Side-chain variants of a nanobody against a desulfoferrodoxin homolog

The target is a desulfoferrodoxin homolog from the archaeon Methanothermobacter thermautotrophicus, and the sequence used here may represent one domain of the protein.

Target sequence: MTETNQIFRCNVCGNIVEVLNPGAGQLVCCNQPMELLVARRTDVGPEKHVPVVEETGTGIRVKVGEVPHPMEENHHIQWIEVIAGDMVYRKDLNPGDNPEAEFPVEMASDFMVRIYCNIHGLWY

Starting nanobody sequence: EVQLLESGGGEVQPGGSLRLSCAASGFTFSDDDMSWYRQAPGKQREWVSVINSRGLTYYAESVKGRFTISRDNAKNTLYLQMSSLRAEDTAVYYCAKRSAEEGWYRTYWGQGTLVTVKP

The two are predicted to dock like this:
């Protein structure tokens, strides 16, 4: 059984999917169940992955993390995602970018933030 | 428990000034962005201003140049200095902050303080 916005990964081919519509079935890729990614909250090691959120005059800025995460070709933040009401925002990042993004989240709205590191997985 | 308590509201003539205060407790005040909102009778609550933890400030266009947000981290207090007040500034003013829990950012509100600008 899946839930909206769950992220699954195939550990054989590397496909990553996000659930738009939840269903009772099991997600399968490369003849095996996909792994449900569980976001981590506690940084381990030298890289900081827990997002830092700042309010701006037009929305929010999300930075990854307290100290900027490396943005190298083999090790970088791939995207930052913000879920706010009926909107899902995603900013895809590339090596060499700053590990941050701004989002036009409505003032006073509740939202969720998570990020994906190509080496260390999902974080909030 | 996050607690936000506004004070300093009252009646004032057009063109007058008021200073609002918000006493904060239950969190590390210096780490957080702090905001003012207001709600006029019969209208939706609207954003007025924000000051981030580094002291950078942003304002709604309708109040820019007339209102000044500030913070005193030693006293855990947020301020809004209002000048050149107009009838359309009549509202209940709310202190607010967002807090994160398990990835979710939710807005916490004070009880509000009433500002009335009378002709």
């Amino acid at each position: 059984m899946t839930e909206t916005n769950q992220i699954f990964r195939c550990n054989v081919c590397g496909n990553i999917v996000e659930v738009l519509n939840p269903g009772a079935g099991q997600l399968v890729c490369c003849n095996q169940p996909m792994e449900l990614l569980v976001a981590r909250r506690t940084d381990v090691g030298p890289e900081k992955h827990v997002p830092v959120v700042e309010e701006t005059g037009t929305g929010i800025r999300v930075k990854v993390g307290e100290v900027p995460h490396p943005m190298e070709e083999n090790h970088h933040i791939q995207w930052i995602e913000v879920i706010a009401g009926d909107m899902v925002y995603r900013k895809d990042l590339n090596p060499g970018d700053n590990p941050e993004a701004e989002f036009p989240v409505e003032m006073a709205s509740d939202f969720m933030v998570r990020i994906y590191c190509n080496i260390h997985g999902l974080w909030y | 428990e996050v607690q936000l308590l506004e004070s300093g509201g009252g009646e004032v003539q057009p063109g007058g000034s008021l200073r609002l205060s918000c006493a904060a407790s239950g969190f590390t005040f210096s780490d957080d962005d702090m905001s003012w909102y207001r709600q006029a009778p019969g209208k939706q609550r609207e954003w007025v201003s924000v000051i981030n933890s580094r002291g950078l400030t942003y304002y709604a266009e309708s109040v820019k140049g007339r209102f000044t947000i500030s913070r005193d981290n030693a006293k855990n207090t947020l301020y809004l200095q209002m000048s050149s007040l107009r009838a359309e500034d009549t509202a209940v003013y709310y202190c607010a902050k967002r807090s994160a829990e398990e990835g979710w950012y939710r807005t916490y509100w004070g009880q509000g303080t009433l500002v009335t600008v009378k002709p």

The site centres on two strands of the target. One runs from Val53 through Glu54 and Glu55 into a loop at Thr56 and Gly57. The other carries the hydrophobic Phe111, Met112 and Val113 and follows a loop spanning Met107 to Asp110. The target's Arg41 and Tyr124 also contribute. The starting nanobody meets the hydrophobic strand with CDR3, the acidic stretch mainly with CDR1 and CDR2, and the adjoining loops partly with its framework.

All structures and binding effects described here are predictions and may be mistaken. Each variant is compared with the running best, initially the starting design. Target residues are marked as such, and all other residues belong to the binder.

Trial 1. Gly103Phe, in CDR3, comes out about level with the starting design in the prediction. Glycine makes a backbone-to-backbone hydrogen bond with target Val113, whereas phenylalanine loses it and rests against target Met112 and Tyr124. Nearby, Glu102 gives up its own packing against target Tyr124. The new hydrophobic contact may roughly repay these losses, and the edit is not kept.

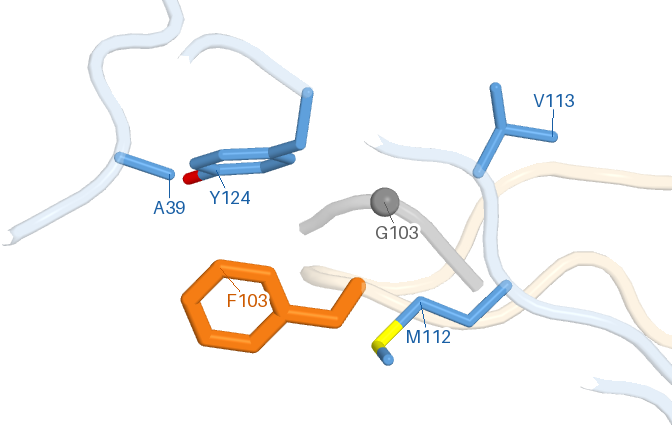
Gly103Phe beside target Met112, Val113 and Tyr124, with the old residue in gray, the new in orange and the target's residues in blue. Dashes in these pictures mark polar contacts in a single prediction; the discussion ignores those that don't recur across predictions.

Trial 2. Tyr105Leu puts the design far behind in the prediction. This CDR3 tyrosine lies against target Val53, Phe111 and Val113, and its backbone hydrogen bonds to that of target Phe111. With leucine, the binder cannot be placed reliably. Hydrophobic character alone therefore seems insufficient for this patch, which may need a broad, flat ring. Tyr105 stays.

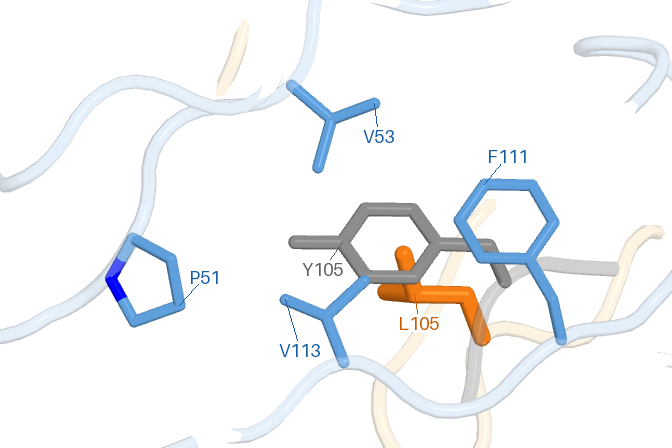
Tyr105Leu with target Pro51, Val53, Phe111 and Val113.

Trial 3. Tyr58Ser in CDR2, combined with Gly103Phe and Arg106Phe in CDR3, comes out far behind and is discarded. In the running best, Tyr58 contacts target Thr56 and Gly57, Gly103 bonds to target Val113, and Arg106 lies against target Asp110. The variant yields no dependable model of the complex. Since Gly103Phe alone is tolerated, the cost presumably comes from the other edits or from the combination.

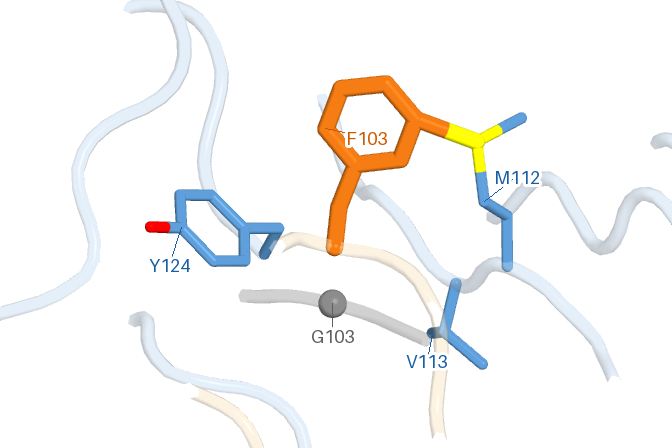
Gly103Phe, one of the three edits, with target Met112, Val113 and Tyr124.

Trial 4. With Tyr105His, the design comes out behind in the prediction, and tyrosine is again retained. The binding geometry is too uncertain to assign histidine any contacts. Its ring is aromatic but smaller and more polar, plausibly a poorer match for target Val53, Phe111 and Val113. The setback is milder than with leucine, consistent with a preference for a ring here.

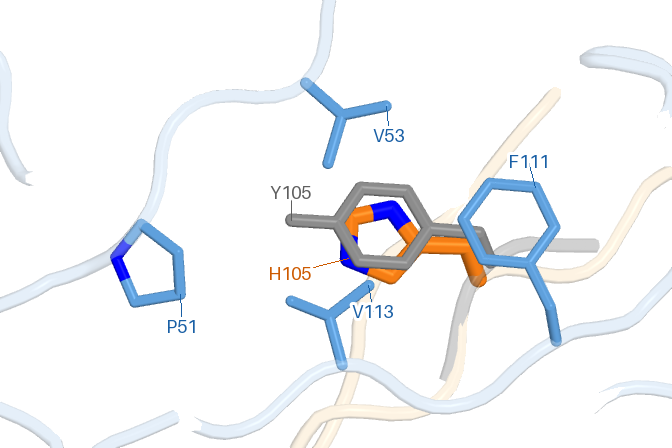
Tyr105His with target Pro51, Val53, Phe111 and Val113.

Trial 5. Thr107Leu, near the end of CDR3, comes out far ahead in the prediction and becomes the running best. Threonine hydrogen bonds to the backbone of target Ala108. Leucine instead packs against that alanine, while its own backbone bonds to target Asp110. Arg98 also gains a hydrogen bond to the backbone of target Met107. A larger nonpolar side chain probably covers the alanine better and lets CDR3 settle against this loop, so giving up a hydrogen bond need not be costly.

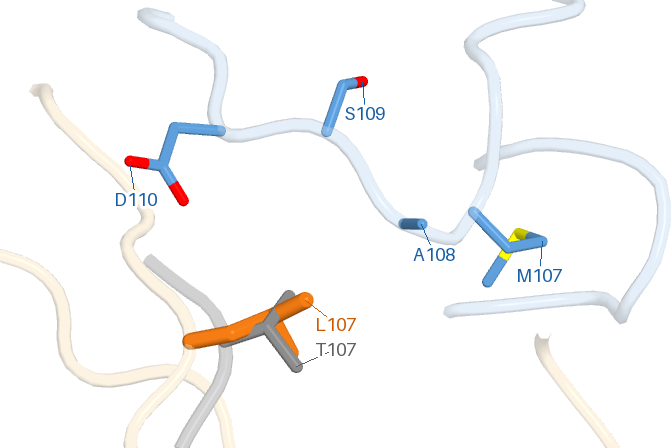
Thr107Leu with target Met107, Ala108, Ser109 and Asp110.

Trial 6. Together, Arg54Asp, Tyr58Ser and Gly103Phe fall far behind the new running best and are dropped. Arg54, in CDR2, has no stable partner in that design, while Tyr58 and Gly103 both touch the target. No reliable complex emerges to explain the result. Tyr58Ser and Gly103Phe also occur together in trial 3, which casts suspicion on the pair without isolating either.

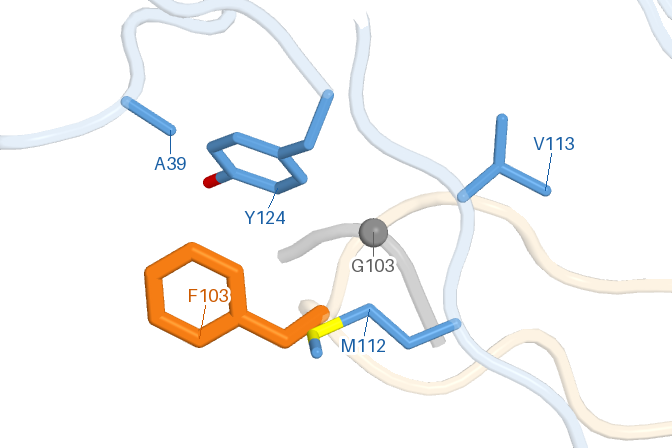
The Gly103Phe edit of this set, with target Ala39, Met112, Val113 and Tyr124.

Trial 7. Asp33Tyr, in CDR1, leaves the prediction essentially unchanged and is not adopted. Aspartate hydrogen bonds to the backbone of target Glu55 but also brings a negative charge close to that acidic side chain. Tyrosine keeps only the packing, and Val50 and Arg98 stop packing against the same glutamate. Relief of the repulsion may offset the lost contacts.

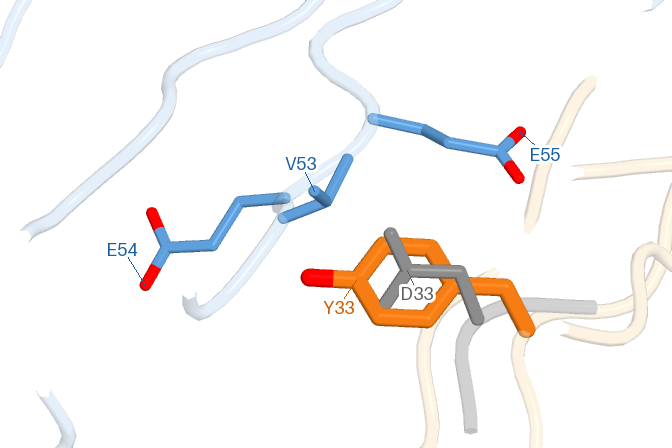
Asp33Tyr with target Val53, Glu54 and Glu55.

Trial 8. The combination of Asn52Tyr and Tyr58Asn in CDR2 with Glu102Gly in CDR3 comes out behind in the prediction. Position 52, previously without a steady contact, now grazes target Glu54 and Glu55. Position 58 exchanges its packing against target Thr56 and Gly57 for a marginal contact with target Glu55. At 102, packing against target Tyr124 gives way to a backbone hydrogen bond. Glycine may also loosen CDR3, but the three effects cannot be separated here, and the running best stands.

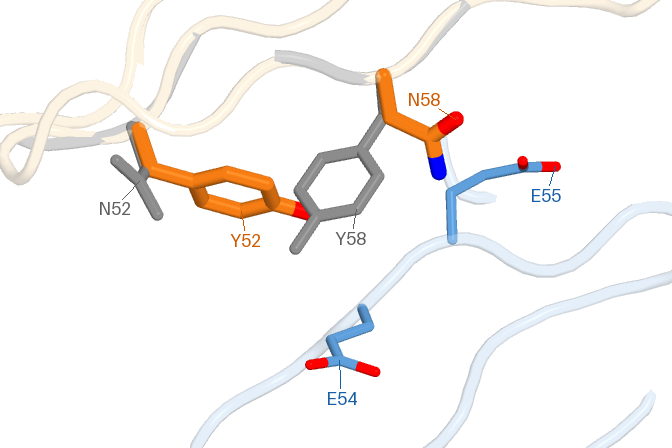
Tyr58Asn and Asn52Tyr near target Glu54 and Glu55, with the old binder superimposed on the new pose.

Trial 9. Arg54Ser comes out about even with the running best and is not kept. Neither side chain holds a steady contact with the target, and the loss of Val50 and Arg98 packing against target Glu55 has little apparent effect. The long, positively charged arginine seems dispensable.

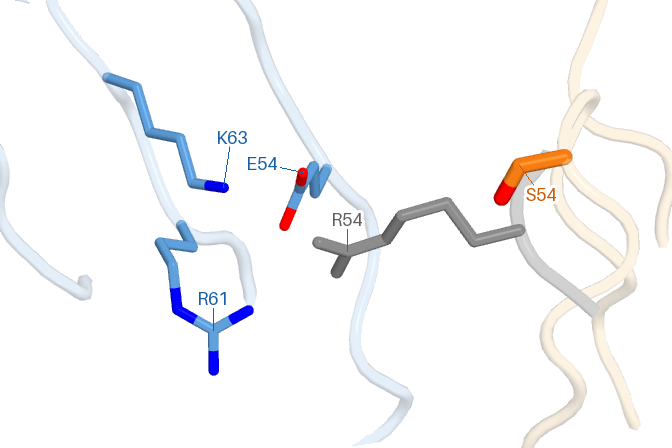
Arg54Ser with target Glu54, Arg61 and Lys63.

Trial 10. The prediction places Ser35Arg, in CDR1, far behind. Serine hydrogen bonds to target Glu55, and with arginine the binder finds no trustworthy placement. Although a positive charge might seem a natural partner for glutamate, there is probably too little room for so long a side chain. Ser35 remains.

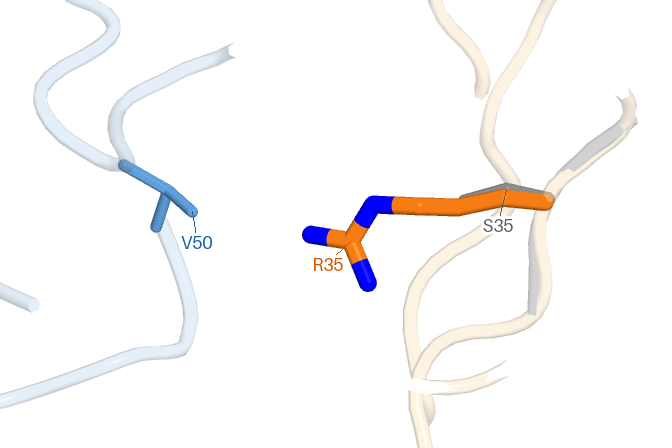
Ser35Arg and target Val50, with the old binder superimposed on the new pose.

Trial 11. Arg54Asp on its own comes out behind and is set aside. Aspartate, like arginine, has no steady partner. Asn52 and Tyr58 gain hydrogen bonds to the target and Arg98 loses packing against target Glu55, so the contacts offer no clear explanation. Because serine is tolerated here, the likelier cause is the added negative charge, which target Glu54 could repel at a distance.

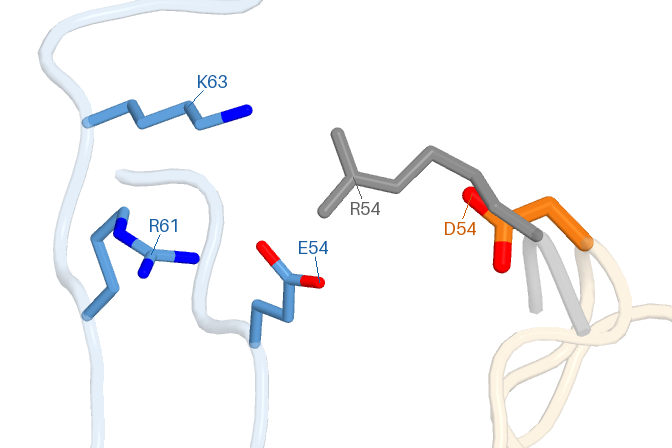
Arg54Asp with target Glu54, Arg61 and Lys63.

Trial 12. Asp33Asn, Asn52Lys and Arg98Val, one in each CDR, leave the design far behind in the prediction, and none is kept. The variant has no well-defined bound arrangement. In the running best, Asp33 contacts target Glu55 and Asn52 has no steady partner. Arg98 spans the site, forming a salt bridge with target Glu55, lying against target Phe111 and bonding to the backbone of target Met107 and Ser109. Valine lacks the reach and polar groups for this role, making it the leading suspect, although it is not tested alone.

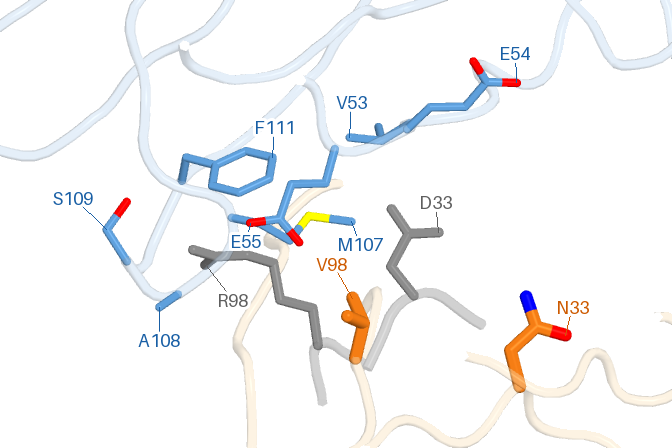
Arg98Val and Asp33Asn with target residues including Glu55, Met107, Ser109 and Phe111.

Trial 13. Trp104Leu, in CDR3, probably comes out behind, and tryptophan is retained. The indole ring covers target Phe111 and Met112, whereas leucine reaches only the methionine. Target Asp110 also loses its salt bridge with Arg106 and its hydrogen bond with the Leu107 backbone. The larger ring may help to position the neighbouring residues as well as cover the strand.

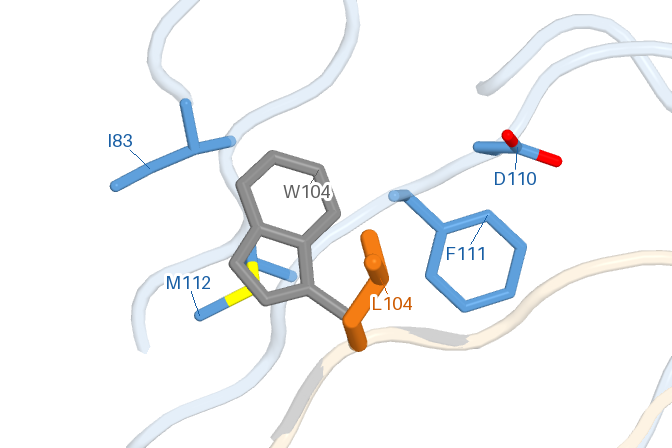
Trp104Leu with target Ile83, Asp110, Phe111 and Met112.

Trial 14. For Asp33Ser the prediction is roughly a tie, so the running best is unchanged. Serine only brushes target Glu55, giving up both the hydrogen bond and the unfavorable charge pairing of aspartate. Elsewhere, Glu102 gains a salt bridge with target Arg41. With both serine and tyrosine tolerated, position 33 appears to contribute little on balance.

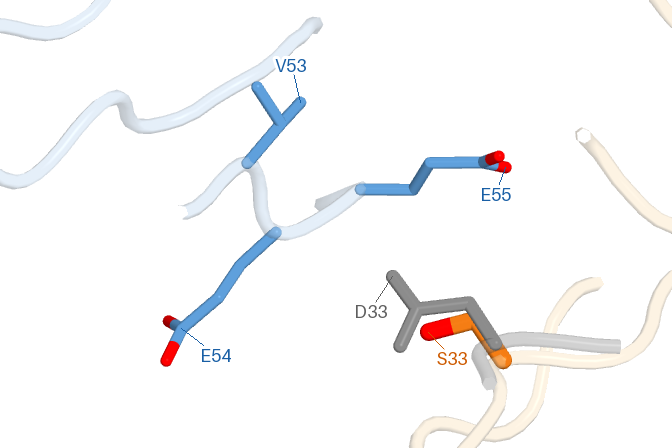
Asp33Ser with target Val53, Glu54 and Glu55.

Trial 15. Tyr58Asn alone comes out ahead in the prediction and joins Thr107Leu in the running best. Tyrosine rests on target Thr56 and Gly57, while asparagine makes only light contact with target Glu55 and Thr56. The gains appear in the framework, where Trp47 now hydrogen bonds to target Glu55 and packs against target Thr56, and Trp109 meets target Ala108. Asparagine may allow a closer seating of this face. The setback in trial 8 thus seems to arise from its companion edits or their combination with it.

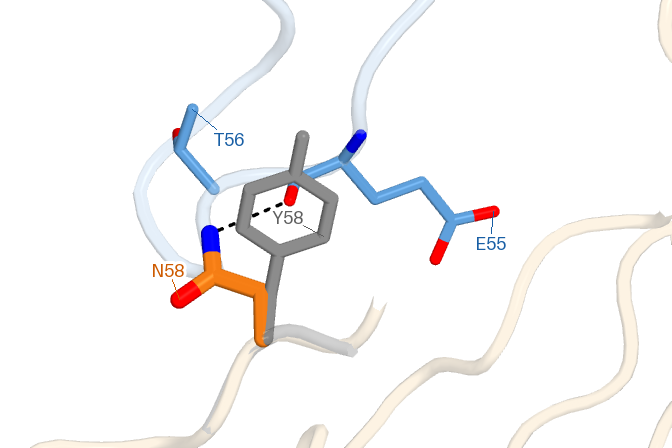
Tyr58Asn near target Glu55 and Thr56, with the old binder superimposed on the new pose.

Trial 16. Glu102Met comes out behind this running best and is not carried forward. Glutamate packs against target Tyr124, whereas methionine bonds to it through the backbone, as glycine does in trial 8. Ala100 and Tyr105 gain contacts with target Arg41, but Trp47 loses its newly formed interactions and Tyr37 no longer packs against target Met107. Glutamate may hold the binder in a better orientation, helped by a charge complementary to target Arg41.

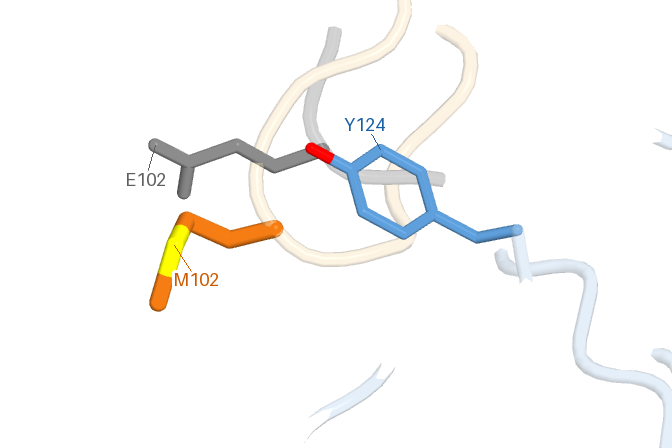
Glu102Met with target Tyr124.

Trial 17. Gly103Pro falls far behind in the prediction, so glycine stays. Proline touches target Met112 but loses the backbone hydrogen bond with target Val113. Phenylalanine loses the same bond without a net penalty, so that loss alone is an incomplete explanation. Proline also restricts the backbone and may distort CDR3, while supplying none of phenylalanine's packing against target Tyr124.

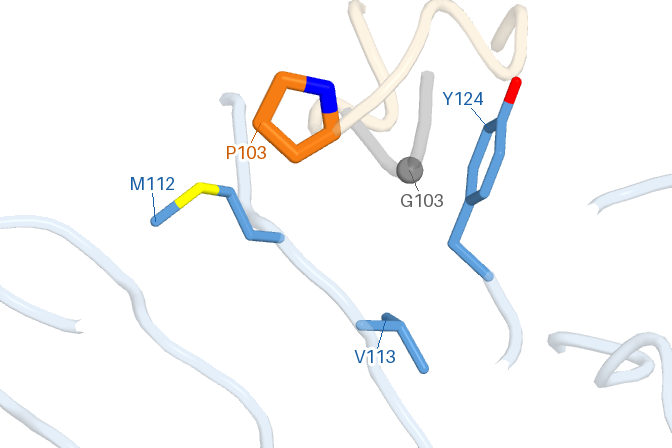
Gly103Pro with target Met112, Val113 and Tyr124.

Trial 18. Asn52Tyr and Arg54Ser, with Ala100Lys in CDR3, come out slightly ahead in the prediction, and all three enter the running best. Unlike asparagine, Tyr52 lies against target Glu54 and hydrogen bonds to the backbone of target Glu55. Ser54 gives up a salt bridge that Arg54 makes with target Glu66 in the preceding best design. Position 100 remains peripheral, grazing target Val50, Pro51 and Tyr124 instead of target Arg41, which now forms a salt bridge with Glu102. The tyrosine contacts are a plausible contribution, but the small gain belongs to the set.

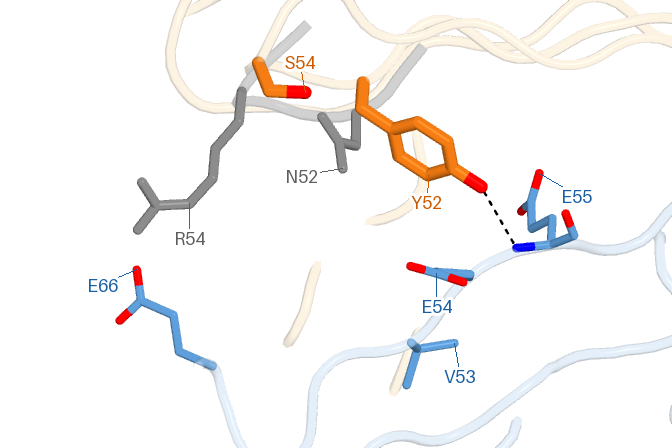
Asn52Tyr and Arg54Ser with target Val53, Glu54, Glu55 and Glu66.

Trial 19. Gly103Met, Trp104Leu and Arg106Tyr, all in CDR3, come out behind and are not kept. Met103 trades the backbone bond with target Val113 for packing against target Met112 and Tyr124. Leu104 keeps contact with target Met112 but not target Asp110 or Phe111, and Tyr106 touches target Asp110 without arginine's salt bridge. Glu102 also loses its salt bridge and its packing against target Tyr124. These losses apparently outweigh new hydrogen bonds from Ser35 and Tyr37 to target Glu55, though no single edit can be blamed.

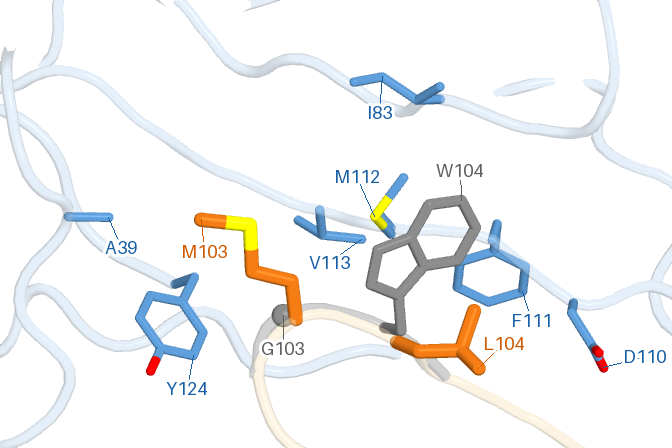
Gly103Met and Trp104Leu with target residues including Asp110, Phe111, Met112, Val113 and Tyr124.

The best design of the series is that of trial 18, carrying Asn52Tyr, Arg54Ser, Tyr58Asn, Ala100Lys and Thr107Leu. It comes out far ahead of the start in the prediction, with a confidently modelled interface.

Final nanobody sequence: EVQLLESGGGEVQPGGSLRLSCAASGFTFSDDDMSWYRQAPGKQREWVSVIYSSGLTNYAESVKGRFTISRDNAKNTLYLQMSSLRAEDTAVYYCAKRSKEEGWYRLYWGQGTLVTVKP

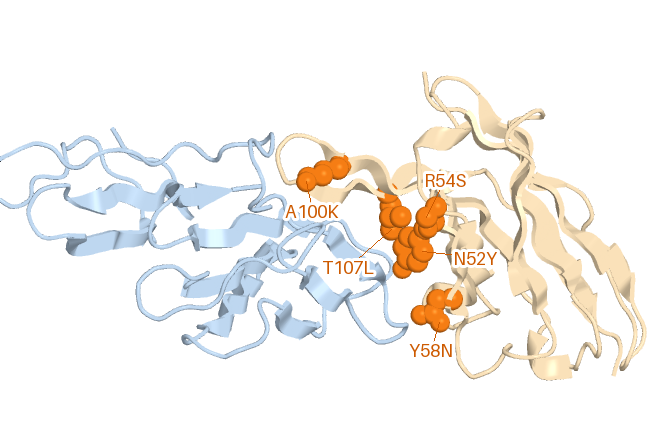
The final complex, with the target in pale blue, the binder in pale orange and the side chains that differ from the start as orange spheres.

Against this target, the predictions favor an interface carried mainly by CDR3. They prefer large aromatic side chains over the hydrophobic strand, with tyrosine at 105 and probably tryptophan at 104. Leucine at 107, against target Ala108, gives the largest predicted gain. Complementary charges surround this core, with Arg98 paired to target Glu55, Glu102 to target Arg41 and Arg106 to target Asp110, although only Glu102 is tested alone. Gly103 supplies a backbone bond to target Val113.

Outside CDR3, the predictions favor asparagine at 58, with framework Tyr37, Trp47 and Trp109 seated against the target's loops. Tyrosine at 52 fits the acidic strand, though its separate value is unknown, and position 33 accepts varied side chains. The changes to avoid, on the computed evidence, are a bulky residue such as arginine at 35, a negative charge at 54, replacement of Glu102, proline at 103 and a smaller side chain in place of Tyr105.